Mutating a minibinder against the molybdopterin synthase sulfur carrier subunit

Target, the bacterial molybdopterin synthase sulfur carrier subunit: MSIPDVQDRGVRGPSSLHHREGTPCMNIVVRYYQKLREITGRSHEEHVMDTPGATVQDLVCRLVARYPELVHYKNSLLYARNDEYCEPTAQLADGDVVDLMPPFSGG

Starting 69-residue binder: PPPFFSGGASEEDFLKIQRVIMRRLGLKSPNDFTIAFLERLAKNYYKVLVRFRRNGKKAYRLLRIRVPQ

Modelled complex:
Amino acid sequence: MSIPDVQDRGVRGPSSLHHREGTPCMNIVVRYYQKLREITGRSHEEHVMDTPGATVQDLVCRLVARYPELVHYKNSLLYARNDEYCEPTAQLADGDVVDLMPPFSGG
Amino acid sequence: PPPFFSGGASEEDFLKIQRVIMRRLGLKSPNDFTIAFLERLAKNYYKVLVRFRRNGKKAYRLLRIRVPQ
């Protein structure tokens, strides 16, 4: 009983940054292919989305803000979520893996 | 001119990839689909996004294809 509980009142902000345990921050893994690996410097990246209802398009907009050169691909990229093709309107969920695939130029 | 195949596919592998696509998707000819994305993941192993038509609509399928030797 030596330890006093001395710190009870000086600090009790109702801190609004407190994350409720039931409110998900979504952790999304993005995989980059071909030229996108050169632009981002990596083959994959974890990204936290904290907006409910966020879509693949919302993710891409954030990636363009971080890697401005991606803007040149924004309208031509093809997407998959968890290994299935998806449109940019697809909603994201925690643990999703999103592929960003530059289109193949045939020939 | 071997290196037109972005994503690292040889011409031989490309032909094999087309045959696997036709078999898996029930397509009869290379003219029935387009390879929209192609990346070599490892020797003889590819990630391929295929665009084709089914029931009158455009469809896509992402496949992982191991080519036979």
């Amino acid at each position: 009983m030596s330890i006093p509980d001395v710190q009870d009142r000086g600090v009790r902000g109702p801190s609004s940054l407190h994350h409720r345990e039931g409110t998900p921050c979504m952790n999304i893994v993005v995989r980059y292919y071909q030229k996108l690996r050169e632009i981002t410097g990596r083959s994959h990246e974890e990204h936290v989305m904290d907006t409910p209802g966020a879509t693949v398009q919302d993710l891409v907009c954030r990636l363009v803000a971080r890697y401005p050169e991606l803007v040149h691909y924004k309208n031509s990229l093809l997407y998959a979520r968890n290994d299935e093709y998806c449109e940019p309107t697809a909603q994201l969920a925690d643990g999703d893996v999103v592929d960003l695939m530059p289109p193949f130029s045939g020939g | 001119p071997p290196p037109f195949f972005s994503g690292g596919a040889s011409e031989e592998d490309f032909l094999k990839i087309q045959r696997v696509i036709m078999r898996r998707l029930g397509l009869k000819s290379p003219n029935d689909f387009t390879i929209a994305f192609l990346e070599r993941l490892a020797k003889n192993y590819y990630k391929v996004l295929v665009r084709f038509r089914r029931n009158g609509k455009k469809a896509y399928r992402l496949l992982r294809i191991r080519v036979p030797q």

The site covers the target's C-terminal tail, Met101 to Gly107, and an adjoining surface that includes Tyr33, Gln34, Leu78, Tyr85, Asp83 and Asp99. The binder meets it mainly with three strands, the first lying along the tail. All structures and outcomes here are computational predictions of binding, not measurements. Each design adds mutations to the incumbent, the best binder so far.

The first design has asparagine in place of Ala36 and valine in place of Tyr60, and it ranks far lower. Residue 36 keeps its backbone hydrogen bond to target Phe104, and valine still meets target Tyr85. However, binder Phe14 leaves Phe104 and binder Glu39 loses its hydrogen bond to target Gln34, despite new contacts elsewhere. Valine may be a poor substitute for a broad ring, though the asparagine could also be responsible.

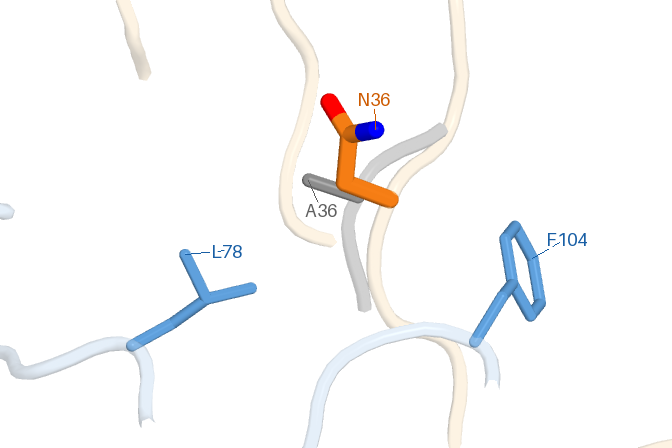
Asparagine in place of Ala36 near target Leu78 and Phe104, with the old side chain gray, the new one orange and target residues blue. Each close-up shows one of several predicted models, with close polar atoms joined by dashes; a bond that most other predictions lack is treated as absent in the text.

With tyrosine in place of Lys47 and methionine in place of Leu49, the prediction is essentially unchanged. Lysine's salt bridges to target Asp83 and Asp99 go, but so does its uncomfortable closeness to the positive target Arg31. Tyrosine instead rests against target Tyr33 and hydrogen bonds to Asp83. Methionine keeps target Tyr85 and trades Leu78 for Met101. The gains and losses plausibly cancel, and the starting binder stays.

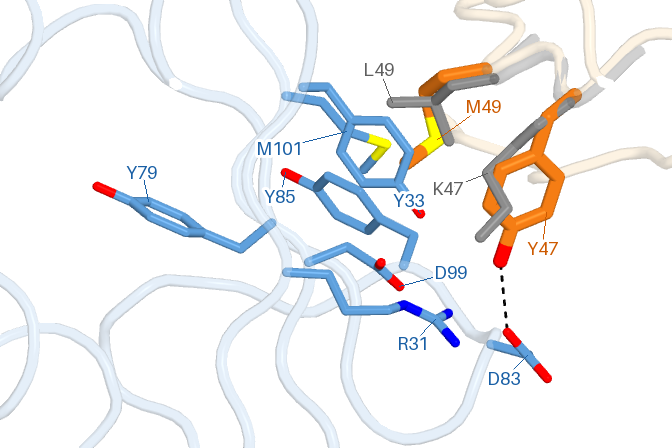
Tyrosine in place of Lys47 and methionine in place of Leu49, with target Arg31, Tyr33, Asp83, Tyr85, Asp99 and Met101.

Lysine in place of Phe37, with leucine in place of Tyr60, is predicted to be severely damaging. No reliable complex emerges. In the incumbent, Phe37 nestles against target Tyr33, Met101 and Pro102, a nonpolar patch where a charge would probably be costly. The ring facing target Tyr85 is removed too, so the blame cannot be divided.

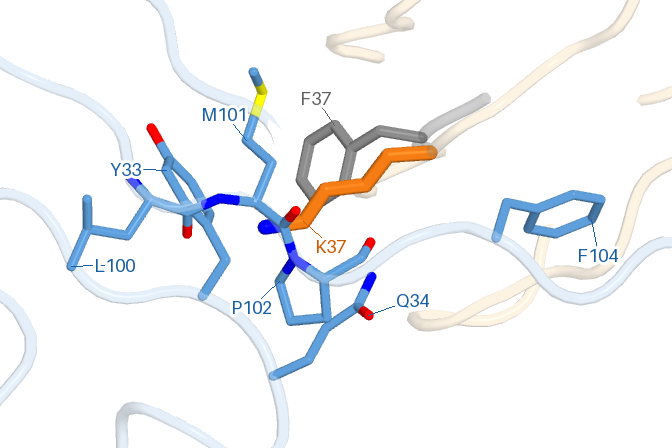
Lysine in place of Phe37, laid onto the earlier pose, with target Tyr33, Met101, Pro102 and Phe104.

Next come methionine in place of Ala36 and arginine in place of Leu62, which fall far behind in the prediction. Again the binder finds no dependable position. Leu62 lies against target Asp83, so arginine might look like a natural partner. But binder Arg64 and Lys47 already pair with that aspartate, and another long, positive side chain may crowd them. The methionine's share is unknown.

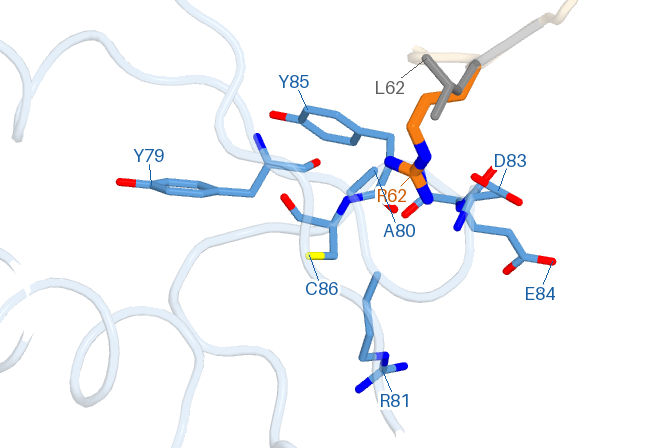
Arginine in place of Leu62, laid onto the earlier pose, with target Ala80, Arg81, Asp83 and Tyr85.

Isoleucine in place of Phe4 and alanine in place of Leu38 are predicted to be neutral, and are not kept. Residue 4 goes from grazing target Gly107 to grazing Phe104. Alanine still touches Phe104 and retains the backbone hydrogen bond to target Gln34, suggesting that position 38 needs little bulk. Binder Phe14 and Glu39 lose the same contacts as in the first design, so those losses alone are unlikely to explain that earlier drop.

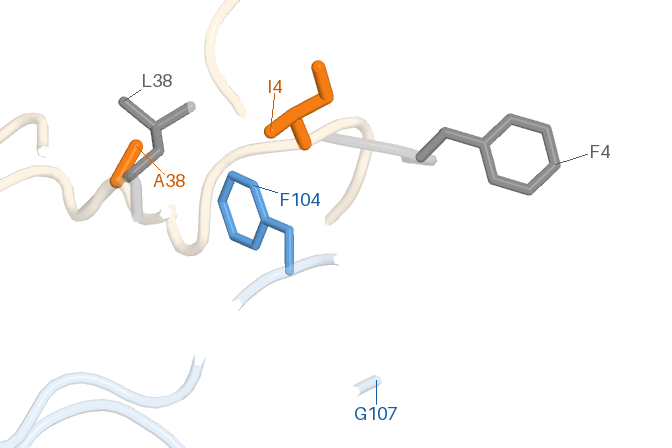
Alanine in place of Leu38 and isoleucine in place of Phe4, with target Phe104 and Gly107.

A design with alanine in place of Phe37 and arginine in place of Glu39 is predicted to diminish binding sharply. It cannot be placed on the target with any certainty. Alanine would leave the patch at target Tyr33, Met101 and Pro102 largely uncovered, while arginine would turn a salt bridge with target Arg37 into a meeting of like charges. Either could be enough.

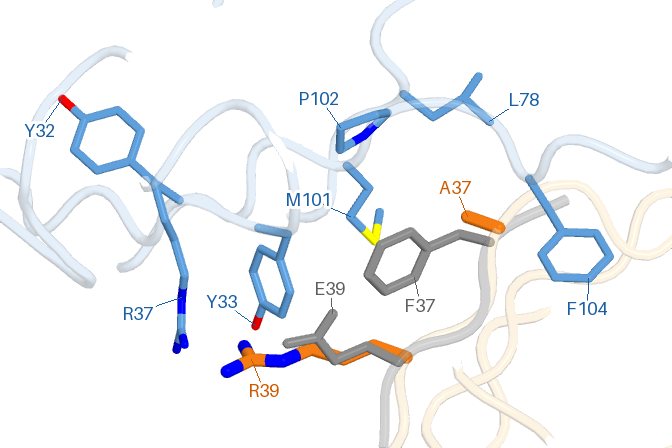
Arginine in place of Glu39 and alanine in place of Phe37, with target Tyr33, Arg37, Met101 and Pro102.

Leucine in place of Phe5 and leucine in place of Phe14 come out ahead in the prediction, and this design becomes the incumbent. Residue 5 shifts from brushing target Gly107 to brushing Phe104. Residue 14, in the helix, loses its steady contact with Phe104 in this model. These contacts do not explain the gain, although smaller side chains might let the target's tail settle more easily.

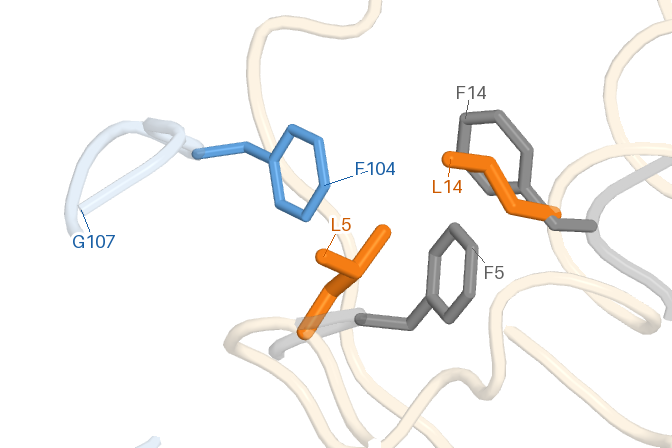
Leucine in place of both Phe5 and Phe14, with target Phe104 and Gly107.

Adding leucine in place of Ala36 and asparagine in place of Glu39 is predicted to boost binding, and both are carried forward. Residue 36 keeps its backbone bond to target Phe104. Asparagine gives up the salt bridge with target Arg37 but still touches Tyr33 and hydrogen bonds to Gln34, so the charge appears dispensable. Binder Ser6 also gains a hydrogen bond to the backbone of target Ser105. A better-held tail may be the reason, but neither mutation can be credited alone.

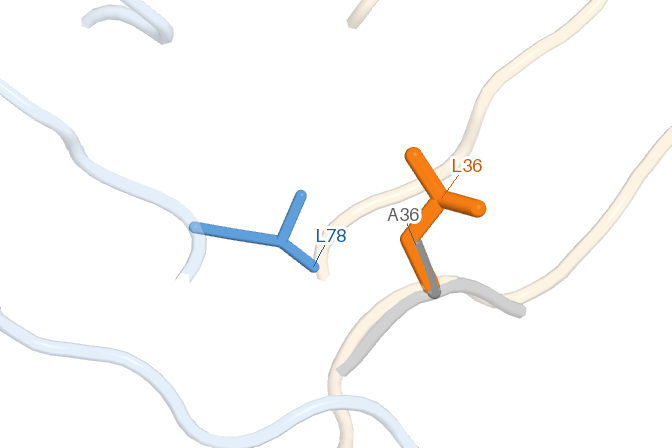
Leucine in place of Ala36, with target Leu78.

Threonine in place of Gly7, together with phenylalanine in place of Leu36, ranks far below the new incumbent. On paper there are gains: threonine reaches target Phe104, phenylalanine reaches target Leu78, and binder Lys47 recovers a salt bridge to target Asp83. Yet the new bond from binder Ser6 to the target's Ser105 backbone disappears. Extra bulk, or the loss of a flexible glycine next to Ser6, may disturb the fit around the tail.

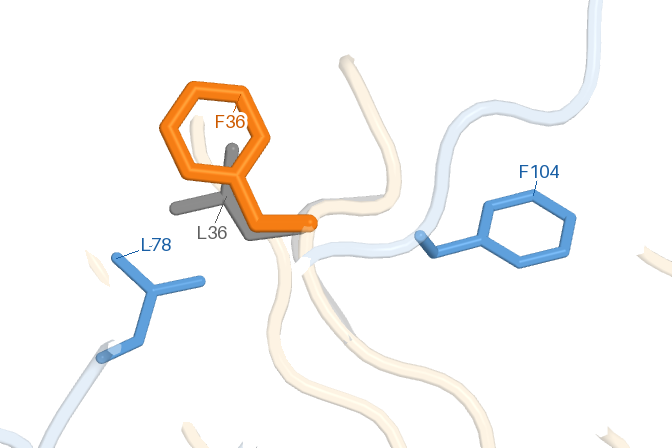
Phenylalanine in place of Leu36, with target Leu78 and Phe104.

Valine in place of Leu36 and phenylalanine in place of Leu49 are predicted to be strongly deleterious. Valine touches target Leu78, and the new ring adds target Met101 to its contacts with Leu78 and Tyr85. Meanwhile, residue 36 loses its backbone bond to target Phe104, binder Ile35 and Leu38 come away from that residue, and binder Ser6 loses its bond to the Ser105 backbone. The added packing seems to come at the cost of the grip on the tail.

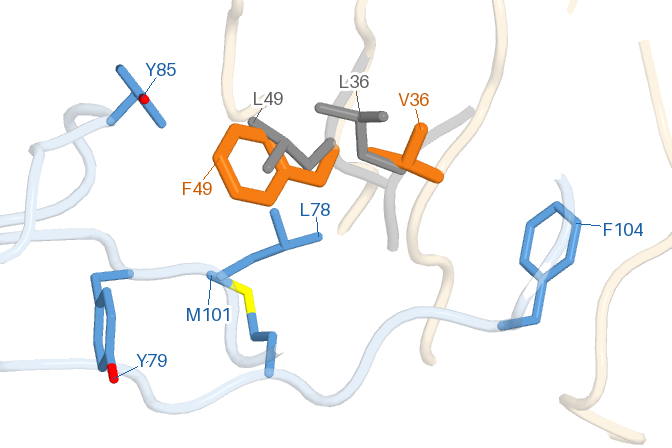
Phenylalanine in place of Leu49 and valine in place of Leu36, with target Leu78, Tyr85, Met101 and Phe104.

The prediction hardly moves with valine in place of Pro30 and phenylalanine in place of Tyr46. Neither the loop position nor the strand position makes lasting contact with the target, before or after. The incumbent stays.

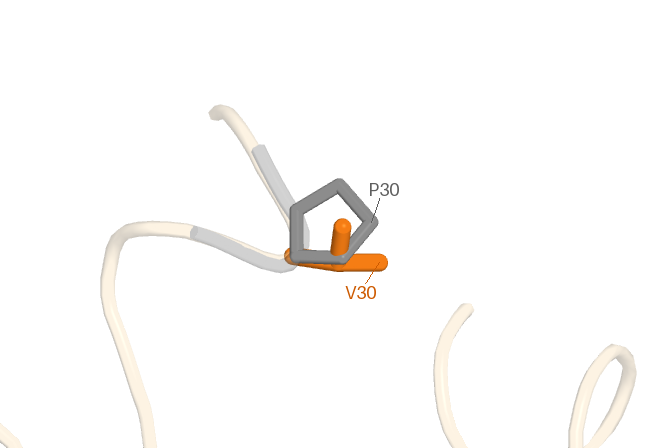
Valine in place of Pro30, with no target residue close enough to draw.

Leucine in place of Phe33 and glycine in place of Asn44 are predicted to be tolerated, with no gain, and are not adopted. Both sit in binder loops and neither holds the target in either form, which probably explains the indifference.

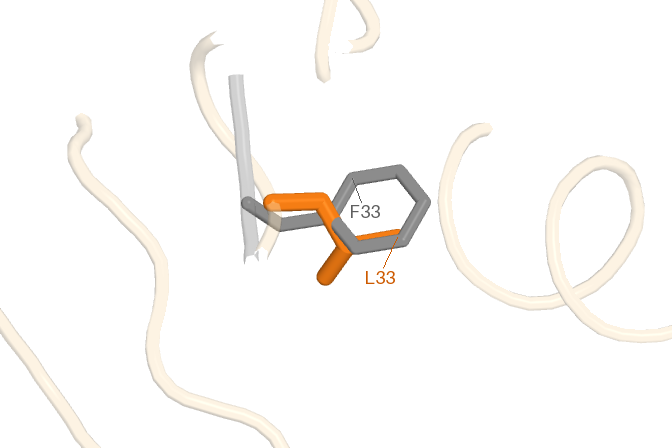
Leucine in place of Phe33, with the old binder laid onto the new pose and no target residue near enough to show.

Phenylalanine in place of Leu14 and leucine in place of Phe37 come out far behind in the prediction. No trustworthy binding mode remains. Leu14 does touch target Phe104 in the current incumbent, but phenylalanine there was compatible with a bound complex in the starting binder. Suspicion therefore falls more on position 37, where even a hydrophobic leucine may fail to match a flat ring against target Tyr33, Met101 and Pro102.

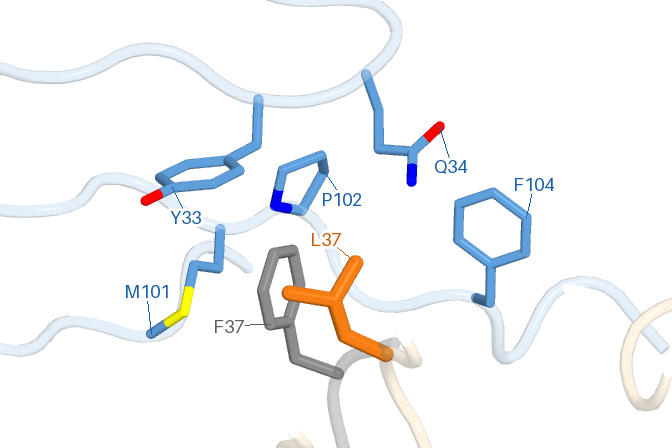
Leucine in place of Phe37, with target Tyr33, Met101, Pro102 and Phe104.

With leucine in place of Ile35 and lysine in place of Leu62, the design ranks much lower. Its placement on the target is too uncertain to read. Ile35 lies against target Phe104, and its beta-branched shape suits a strand. Lysine, like the earlier arginine, puts a positive charge at position 62, which hints that nearness to target Asp83 does not make a charge welcome. Neither of those mutations is tested alone.

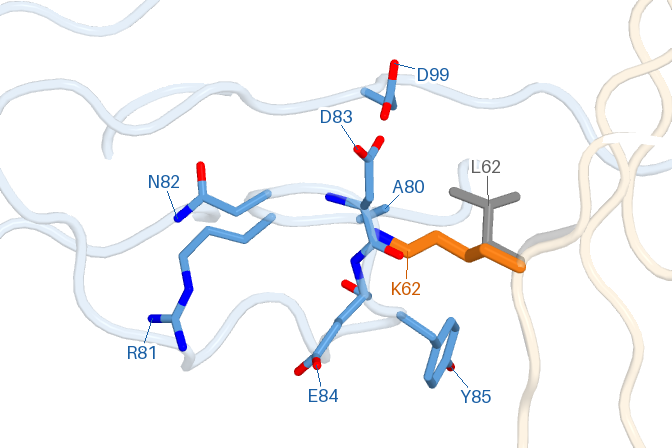
Lysine in place of Leu62, laid onto the earlier pose, with target Ala80, Asp83, Tyr85 and Asp99.

Phenylalanine in place of Ile35 and histidine in place of Lys47 are predicted to diminish binding. Residue 35 still meets target Phe104. Histidine escapes target Arg31 and rests on Tyr33, but loses the hydrogen bond to Tyr33 and the salt bridge to Asp99. Unlike the earlier tyrosine, it makes no compensating bond to target Asp83. That may account for the drop, as may the larger residue at 35.

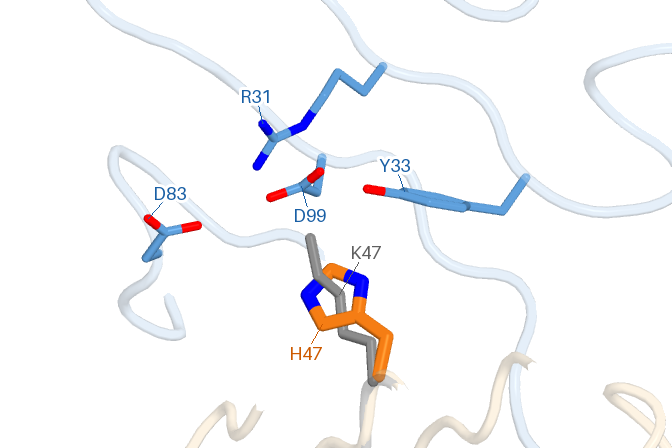
Histidine in place of Lys47, with target Arg31, Tyr33, Asp83 and Asp99.

Methionine in place of Leu38 and methionine in place of Leu49 rank below the incumbent. Residue 38 keeps its backbone bond to target Gln34 but leaves Phe104, and residue 49 keeps target Tyr85 but leaves Leu78. Binder Ser6 loses its bond to the target's Ser105 backbone, and new packing elsewhere does not make up the difference. Since methionine at 49 appeared in a neutral design, the looser hold on the tail is the likelier cause.

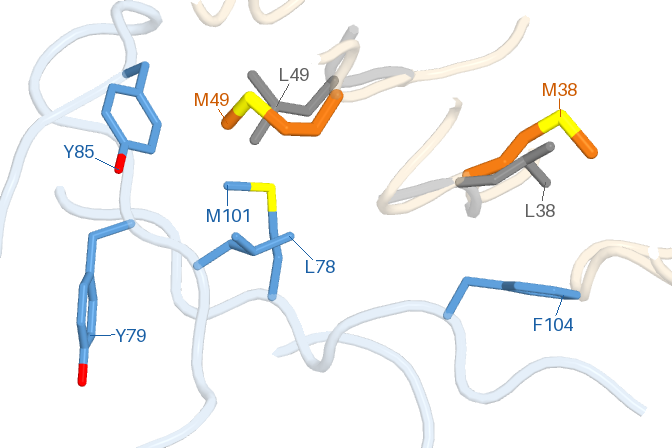
Methionine in place of both Leu49 and Leu38, with target Leu78, Tyr85 and Phe104.

Leucine in place of Ser6 and glutamate in place of Lys47 are predicted to be highly damaging. The model offers no convincing complex. Ser6 bonds to target Ser105 through both backbone and side chain, and leucine has no hydroxyl to offer. Glutamate might suit target Arg31, but it would also face Asp83 and Asp99, where repulsion is likely.

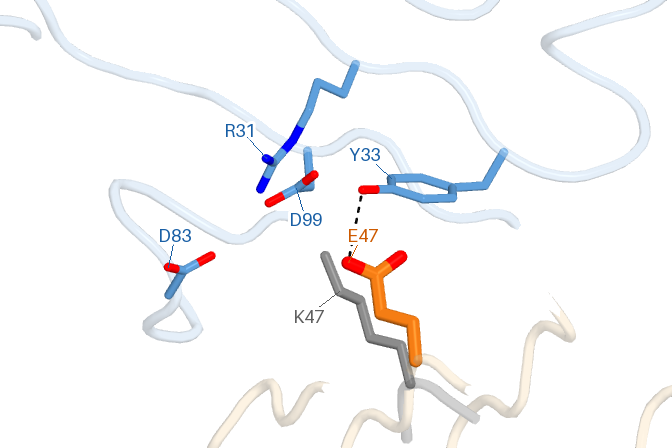
Glutamate in place of Lys47, with target Arg31, Tyr33, Asp83 and Asp99.

The best design overall has leucine in place of Phe5, Phe14 and Ala36, and asparagine in place of Glu39. It ranks far higher than the start, with a confidently predicted interface in which binder Leu5 lies against target Gly106.

Its sequence is: PPPFLSGGASEEDLLKIQRVIMRRLGLKSPNDFTILFLNRLAKNYYKVLVRFRRNGKKAYRLLRIRVPQ

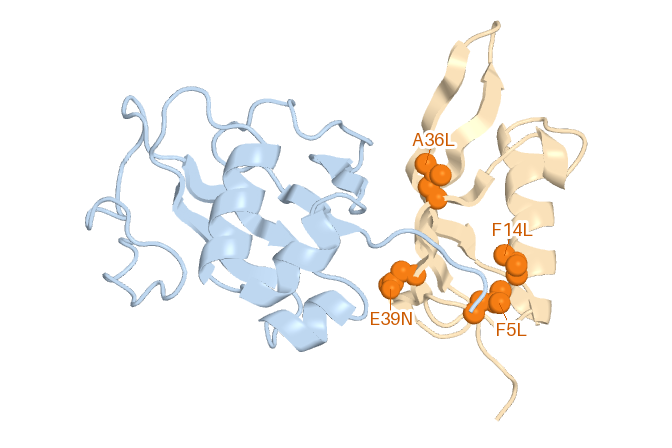
The final complex, with the target pale blue, the binder pale orange and the side chains that differ from the start as orange spheres.

The predictions favor a binder that holds this target's tail closely. That means backbone hydrogen bonds from binder positions 36 and 38 to target Phe104 and Gln34, serine at 6 bonding to target Ser105, and aliphatic side chains at 14, 35 and 38 around Phe104. Leucine at 36 is part of the best combination, while designs with asparagine, methionine, phenylalanine or valine there all do poorly. Position 37 appears to want phenylalanine against target Tyr33, Met101 and Pro102, and a neutral amide at 39 suffices for target Gln34.

On the neighboring strands, the predictions favor keeping Leu49 and Tyr60 against target Tyr85, with Leu62 and Arg64 beside target Asp83. Position 47 seems to need a side chain that bonds to the target's aspartates, as lysine or tyrosine does. The things to avoid appear to be a negative charge at 47, a positive one at 39 or 62, losing the rings at 37 and 60, and added packing that loosens the tail. Because every mutation comes paired with another, these single-position preferences remain inferences.